Student: Here is the target, a Pseudomonadota ribosome-binding factor A: MTRSRKSSSQGPTQRQLRVGEEIRHILATILSRGDYSHPLLEEASVIVTEVRISPDLKHAKVFITSLGGKKMEAVVKILNEASSQLRNSLGRALTIKYTPQLQFKADTTFEEAAKIATLLHSDHVAQDLKKK

And here is the starting design, an 84-residue minibinder: QSILEEVIEEYRNGELSTAEGILSKVEELERDYGDEDINIRNSIKFLLKEIKNGKYSTEEDIMELIPMLILVVLIIERILKANQ

The predicted pose of the binder on its target:
Amino acid sequence: MTRSRKSSSQGPTQRQLRVGEEIRHILATILSRGDYSHPLLEEASVIVTEVRISPDLKHAKVFITSLGGKKMEAVVKILNEASSQLRNSLGRALTIKYTPQLQFKADTTFEEAAKIATLLHSDHVAQDLKKK
Amino acid sequence: QSILEEVIEEYRNGELSTAEGILSKVEELERDYGDEDINIRNSIKFLLKEIKNGKYSTEEDIMELIPMLILVVLIIERILKANQ
């Protein structure tokens, strides 16, 4: 007998949250150790900011940002191309029965930081012009 | 006041105009948040490594560090908020 009541769509269950947090930590470890080698990923420090896992625990959206360059689109593409290899490494560390399929997405944090930095730089330049 | 607001104020006060000033702020973030989460720790360690190993001597070089510092701050805030 499967579940007789439909889960609420308001937010993730505690199970989803725990698995998502576990995946976020494991992927951070895998990516920081360089268990696979790709020059772009070694130059860019990939930070996993959030993992959203589906109710059936079979699909995970992995939100990432990159330190050390303006290569977010390329990093996301490379991570998605390597998703099967990363899933295999994840599966060795996870204790759950089914390792979720991974889809990597760019975090909005990277774009927000760039906007703030641009604004601060513009203000700084305006102040310098006044002094001259 | 938020971490981001502190950084913005420090930038405007000229406290983040040198690699040493930025390093001091990042070391503060490490002390305050470095043990909260592996992704926070990794982002701080990356920036510390960049500052200590990089050649950030010109004003233009220092301006490359500011976006990275802001990004680290936003990562900290996002992860701490998500863990609420």

Where do they meet?

Tutor: Binder helix 4 lies against the target's helical stretch from T109 to H121, with binder helix 1 reaching L120 to H124. Binder helix 3 meets the target's I47 and V48 on a strand, the loop residue L67, and the helical H25 and A28. Every structure and outcome here is a computed prediction, untested by experiment.

Student: What happens with S to D at position 43, in binder helix 3?

Tutor: The design is predicted to bind worse than the start. Aspartate touches the target's I47 as serine does, but binder I38 and N39 lose contacts nearby. A charge probably sits poorly against that hydrophobic side chain.

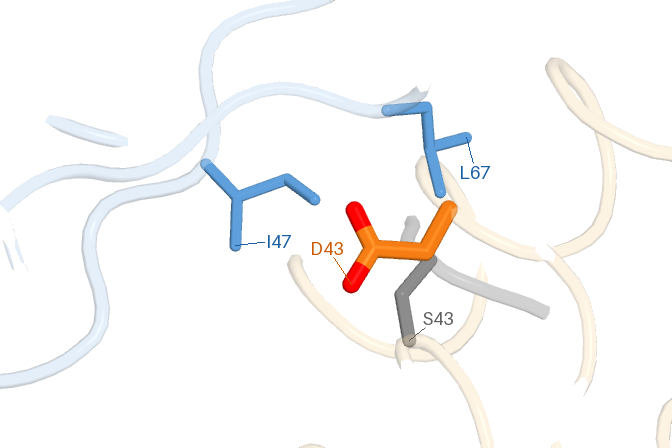
S to D at position 43 near target I47 and L67, with the old side chain gray, the new one orange and target residues blue. Dashes in these pictures mark polar contacts in a single prediction; the discussion ignores those that don't recur across predictions.

Student: And M to L at position 63, in helix 4?

Tutor: Computed binding holds steady. Both hydrophobic side chains rest against the target's H121, so they seem interchangeable here. The start remains the running best.

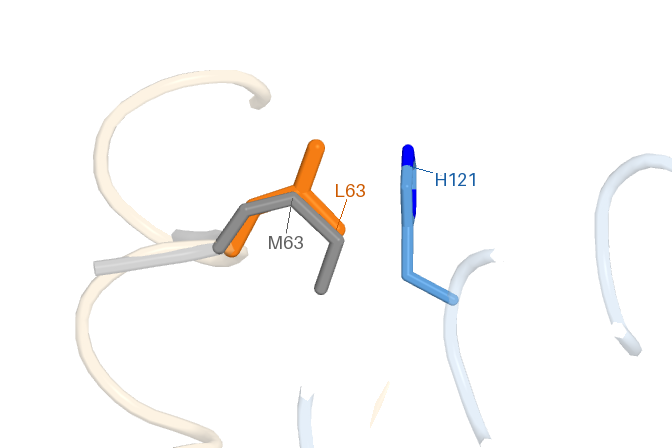
M to L at position 63, beside target H121.

Student: What about F to Y at position 46, in helix 3?

Tutor: There is no real predicted change. Phenylalanine meets the target's S45, L67 and G68; tyrosine keeps S45 and L67, and its hydroxyl finds no hydrogen bond across the interface. The substitution is set aside.

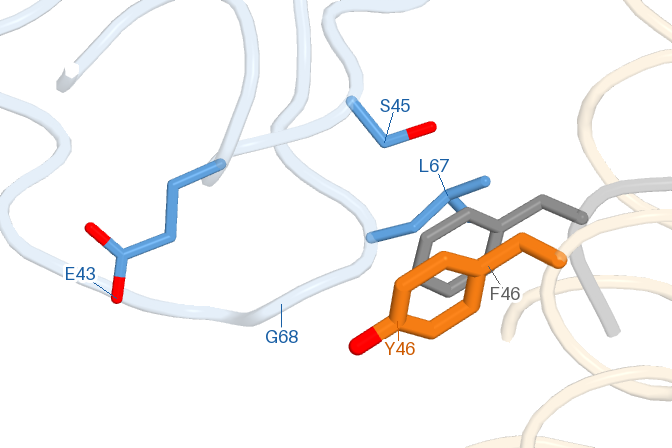
F to Y at position 46, with target S45, L67 and G68.

Student: How does I to W at position 70 fare?

Tutor: It is a predicted loss. Isoleucine, in helix 4, nestles against the target's A113, I116 and A117. Tryptophan keeps these and reaches L120 too, so extra contact alone is no guarantee. Its large ring may fit this helical surface less well.

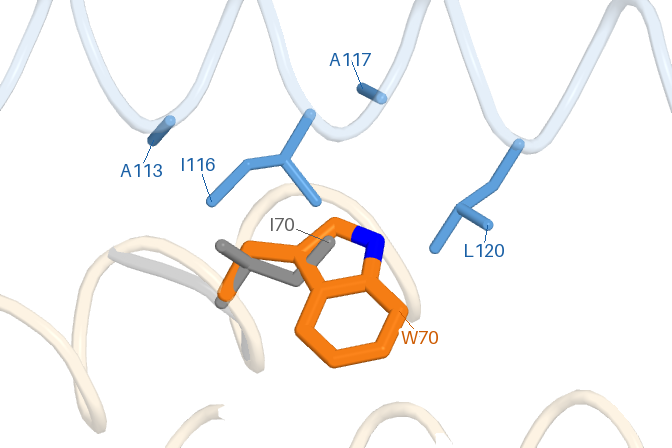
I to W at position 70, with target A113, I116, A117 and L120.

Student: And L to V at position 71, next door?

Tutor: Predicted binding is about the same. The shorter valine gives up the target's A113 but still touches L67, T109 and F110. Binder I66 and P67 pick up contacts, which may compensate. The running best keeps leucine.

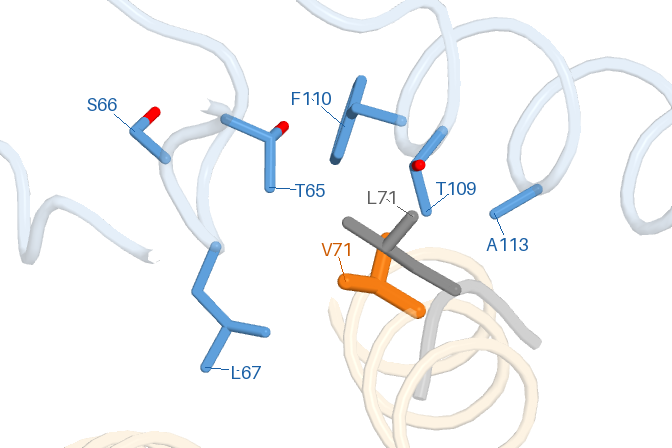
L to V at position 71, with target L67, T109, F110 and A113.

Student: What does I to W at position 75 do?

Tutor: Computed binding goes down. From helix 4, isoleucine touches the target's strand residues I47 and T65. Tryptophan trades T65 for T49, while binder I38, N39 and S43 lose contacts. Its bulk plausibly disturbs how neighbouring helix 3 sits.

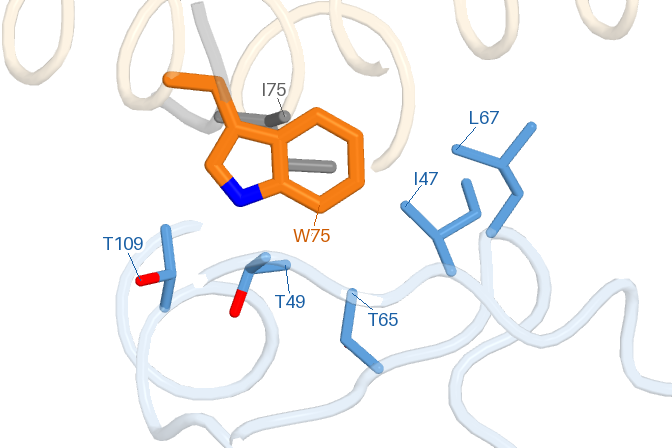
I to W at position 75, with target I47, T49 and T65.

Student: How about I to M at position 70?

Tutor: This design is predicted to bind worse. Methionine retains the target's A113 and I116 but loses A117. Taken with tryptophan, that suggests isoleucine's compact, branched shape matters beyond being hydrophobic.

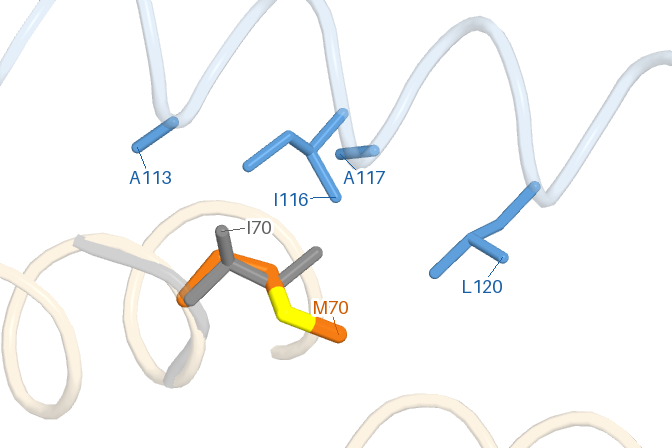
I to M at position 70, with target A113, I116 and A117.

Student: And R to S at position 78, in helix 4?

Tutor: The result is a predicted loss. Arginine forms salt bridges with the target's E50 and D107, despite the like charge of target R52 nearby. Serine only grazes T49, and is probably too short, as well as uncharged, to engage this polar patch.

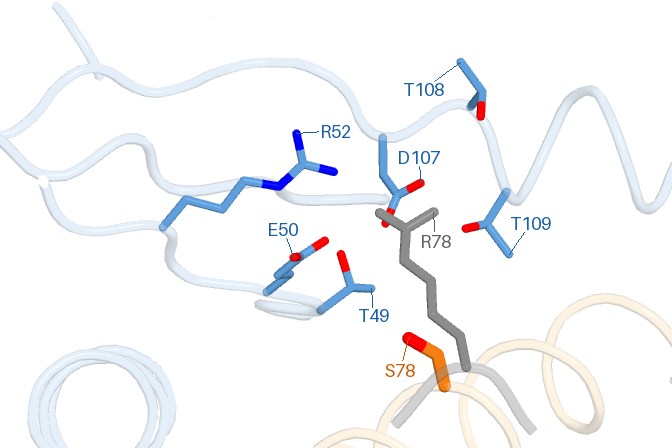
R to S at position 78, with target T49, E50, R52 and D107.

Student: What comes of S to V at position 43?

Tutor: Computed binding falls. Valine touches the target's L67 in place of I47, and binder F46 loses target G68. Since valine is neutral, charge cannot be the whole story at this position; size may matter too.

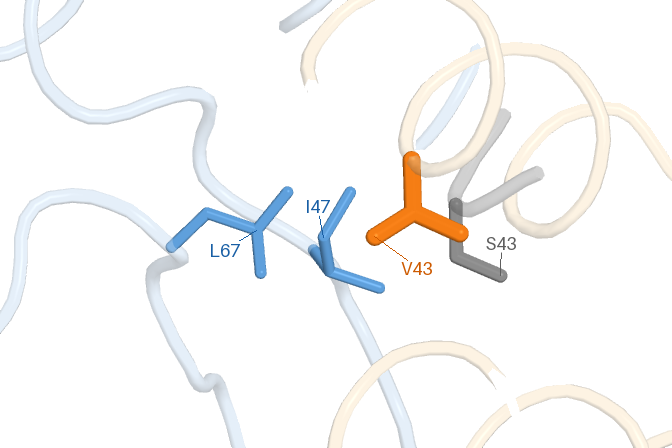
S to V at position 43, with target I47 and L67.

Student: And L to I at position 74, in helix 4?

Tutor: It is predicted to bind worse. Leucine spans the target's T109, E112 and A113. Isoleucine misses E112, and several helix 3 contacts disappear. Branching closer to the backbone may leave it a poorer shape for this spot.

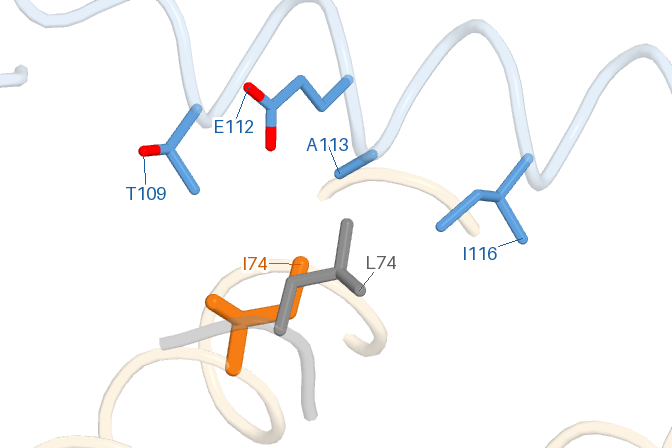
L to I at position 74, with target T109, E112 and A113.

Student: What about F to M at position 46?

Tutor: Computed binding goes up, and this design becomes the running best. Methionine keeps the target's S45 but exchanges L67 and G68 for I47. Binder I66, P67 and M68 gain contacts, although L71 and I75 lose some. A flexible hydrophobic chain may settle against the strand more easily than a rigid ring.

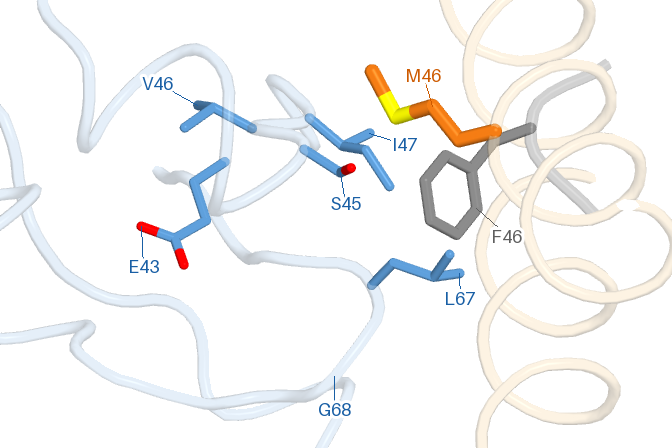
F to M at position 46, with target S45, I47, L67 and G68.

Student: With M46 in place, how does I to S at position 38 do?

Tutor: It brings a predicted loss. Isoleucine, in helix 3, lies against the target's H25 and A28. Serine hydrogen-bonds to E21 and H25 but leaves A28. Hydrogen bonds on an exposed surface compete with water, so they may not repay the lost hydrophobic contact.

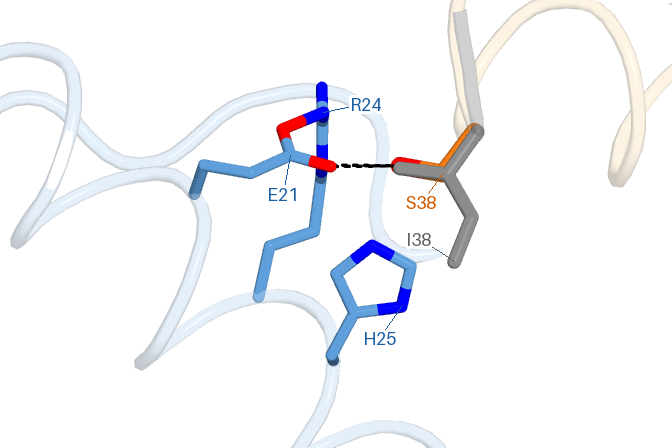
I to S at position 38, with target E21, R24 and H25, the old binder laid onto the new pose.

Student: And I to F at position 8, in helix 1?

Tutor: Predicted binding is essentially unchanged. Phenylalanine keeps isoleucine's contact with the target's L120 and adds I116. There seems to be room for a ring but little reward, so I8 stays.

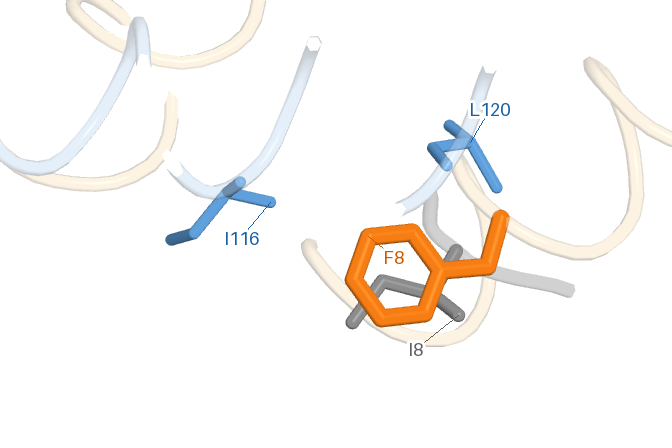
I to F at position 8, with target I116 and L120.

Student: What does I to M at position 79, in helix 4, change?

Tutor: Computed binding stays level. In the running best, isoleucine touches the target's R24, whereas methionine meets T49. One contact apparently substitutes for the other, and isoleucine is kept.

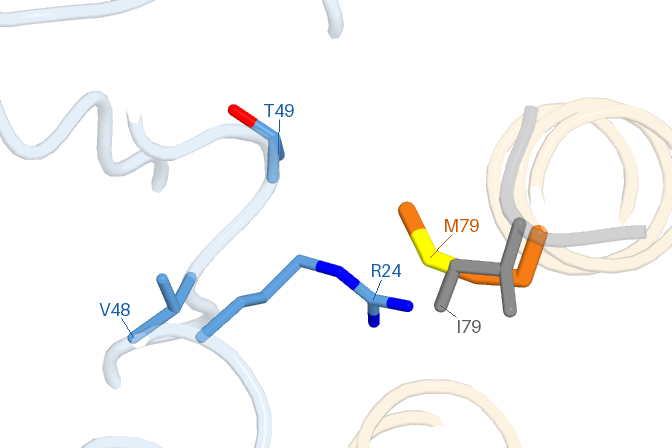
I to M at position 79, with target R24 and T49.

Student: How about N to T at position 39, in helix 3?

Tutor: The design is predicted to bind better and takes over as the running best. Threonine preserves asparagine's hydrogen bond to the backbone of target V48 and adds one to R24, though it rests less against V48. Linking the target's strand and helix probably explains the gain, even with binder D37 now close to the like-charged target E21.

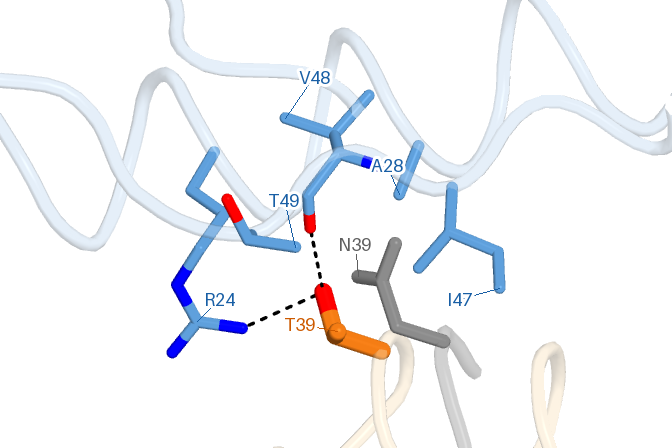
N to T at position 39, with target R24 and V48.

Student: With M46 and T39 carried forward, what about R to K at position 12?

Tutor: It makes no appreciable difference to predicted binding. From helix 1, either side chain forms a salt bridge with the target's D123, so either positive group seems adequate. R12 stays.

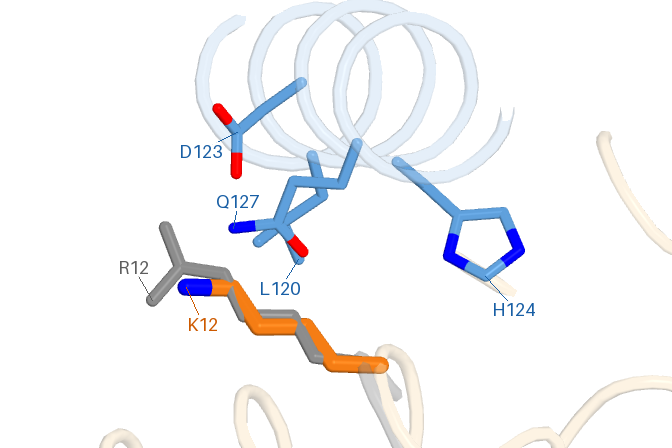
R to K at position 12, beside target D123.

Student: And R to K at position 78?

Tutor: Computed binding hardly moves, so arginine remains. In the running best it forms a salt bridge with the target's D107 and a hydrogen bond to T109; lysine keeps only the hydrogen bond. Compared with serine, this suggests a long, positive side chain matters more than that particular bridge.

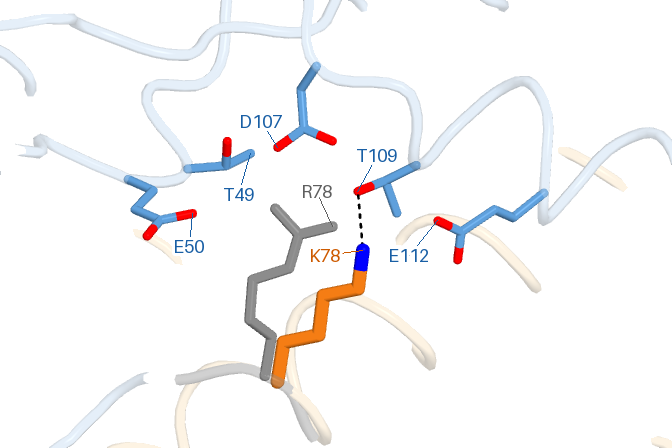
R to K at position 78, with target D107 and T109.

Student: What happens with S to Y at position 43?

Tutor: Computed binding drops. Tyrosine touches the target's I47 and also L67, but binder L71 loses L67 and binder I75 loses I47. The ring appears to displace helix 4's contacts. Aspartate, valine and tyrosine are all larger than serine, which points to limited space.

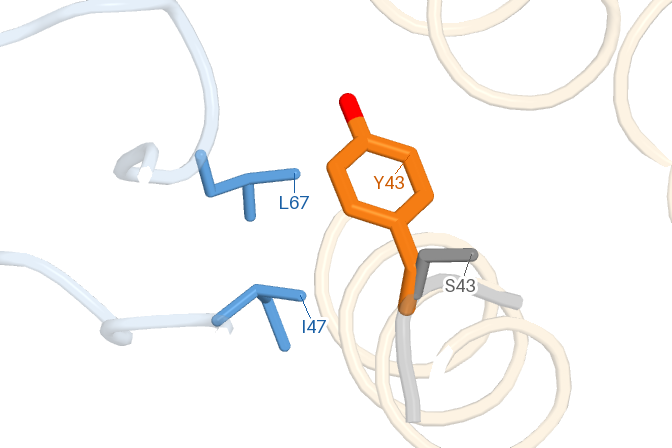
S to Y at position 43, with target I47 and L67.

Student: And L to I at position 71?

Tutor: That is a predicted loss. Leucine now touches the target's T65, L67, T109 and F110. Isoleucine keeps T109 and F110 and adds A113, but lets go of T65 and L67. Valine branches similarly and was tolerated in the starting design while keeping L67, so losing that loop contact is a likelier cause than branching alone.

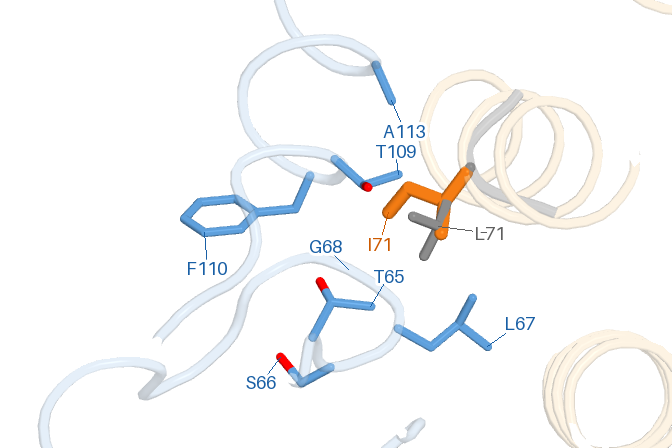
L to I at position 71, with target T65, L67, T109, F110 and A113.

Student: Which design is best overall?

Tutor: The one combining F to M at position 46 with N to T at position 39. It is predicted to bind far better than the start, and its interface is modelled with confidence.

Its sequence is: QSILEEVIEEYRNGELSTAEGILSKVEELERDYGDEDITIRNSIKMLLKEIKNGKYSTEEDIMELIPMLILVVLIIERILKANQ

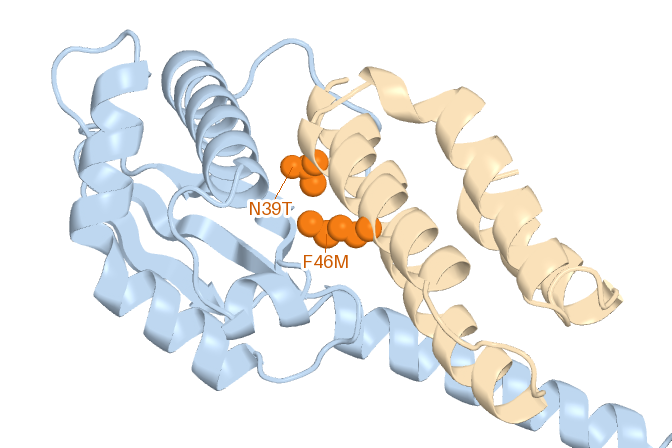
The final complex, with the target pale blue, the binder pale orange and the side chains that differ from the start as orange spheres.

Student: So what does this target want from a binder?

Tutor: The predictions favor well-fitted hydrophobic side chains along binder helix 4: I70 against the target's A113, I116 and A117, L71 spanning L67 and F110, L74 beside T109 to A113, and I75 on I47. Position 78 does well with a long, positive residue near target D107 and T109.

In binder helix 3, they favor hydrophobic I38 against the target's H25 and A28, T39 hydrogen-bonding to R24 and the V48 backbone, a small serine at 43, and flexible methionine at 46 beside I47. Binder positions 8, 12, 63 and 79 tolerate the chemically similar replacements tried.

They argue against enlarging position 43, placing tryptophan at 70 or 75, and shrinking 38 or 78 to serine. Even methionine at 70, or isoleucine at 71 or 74, lowers computed binding, so these hydrophobic positions appear to need the right shape as well as the right chemistry.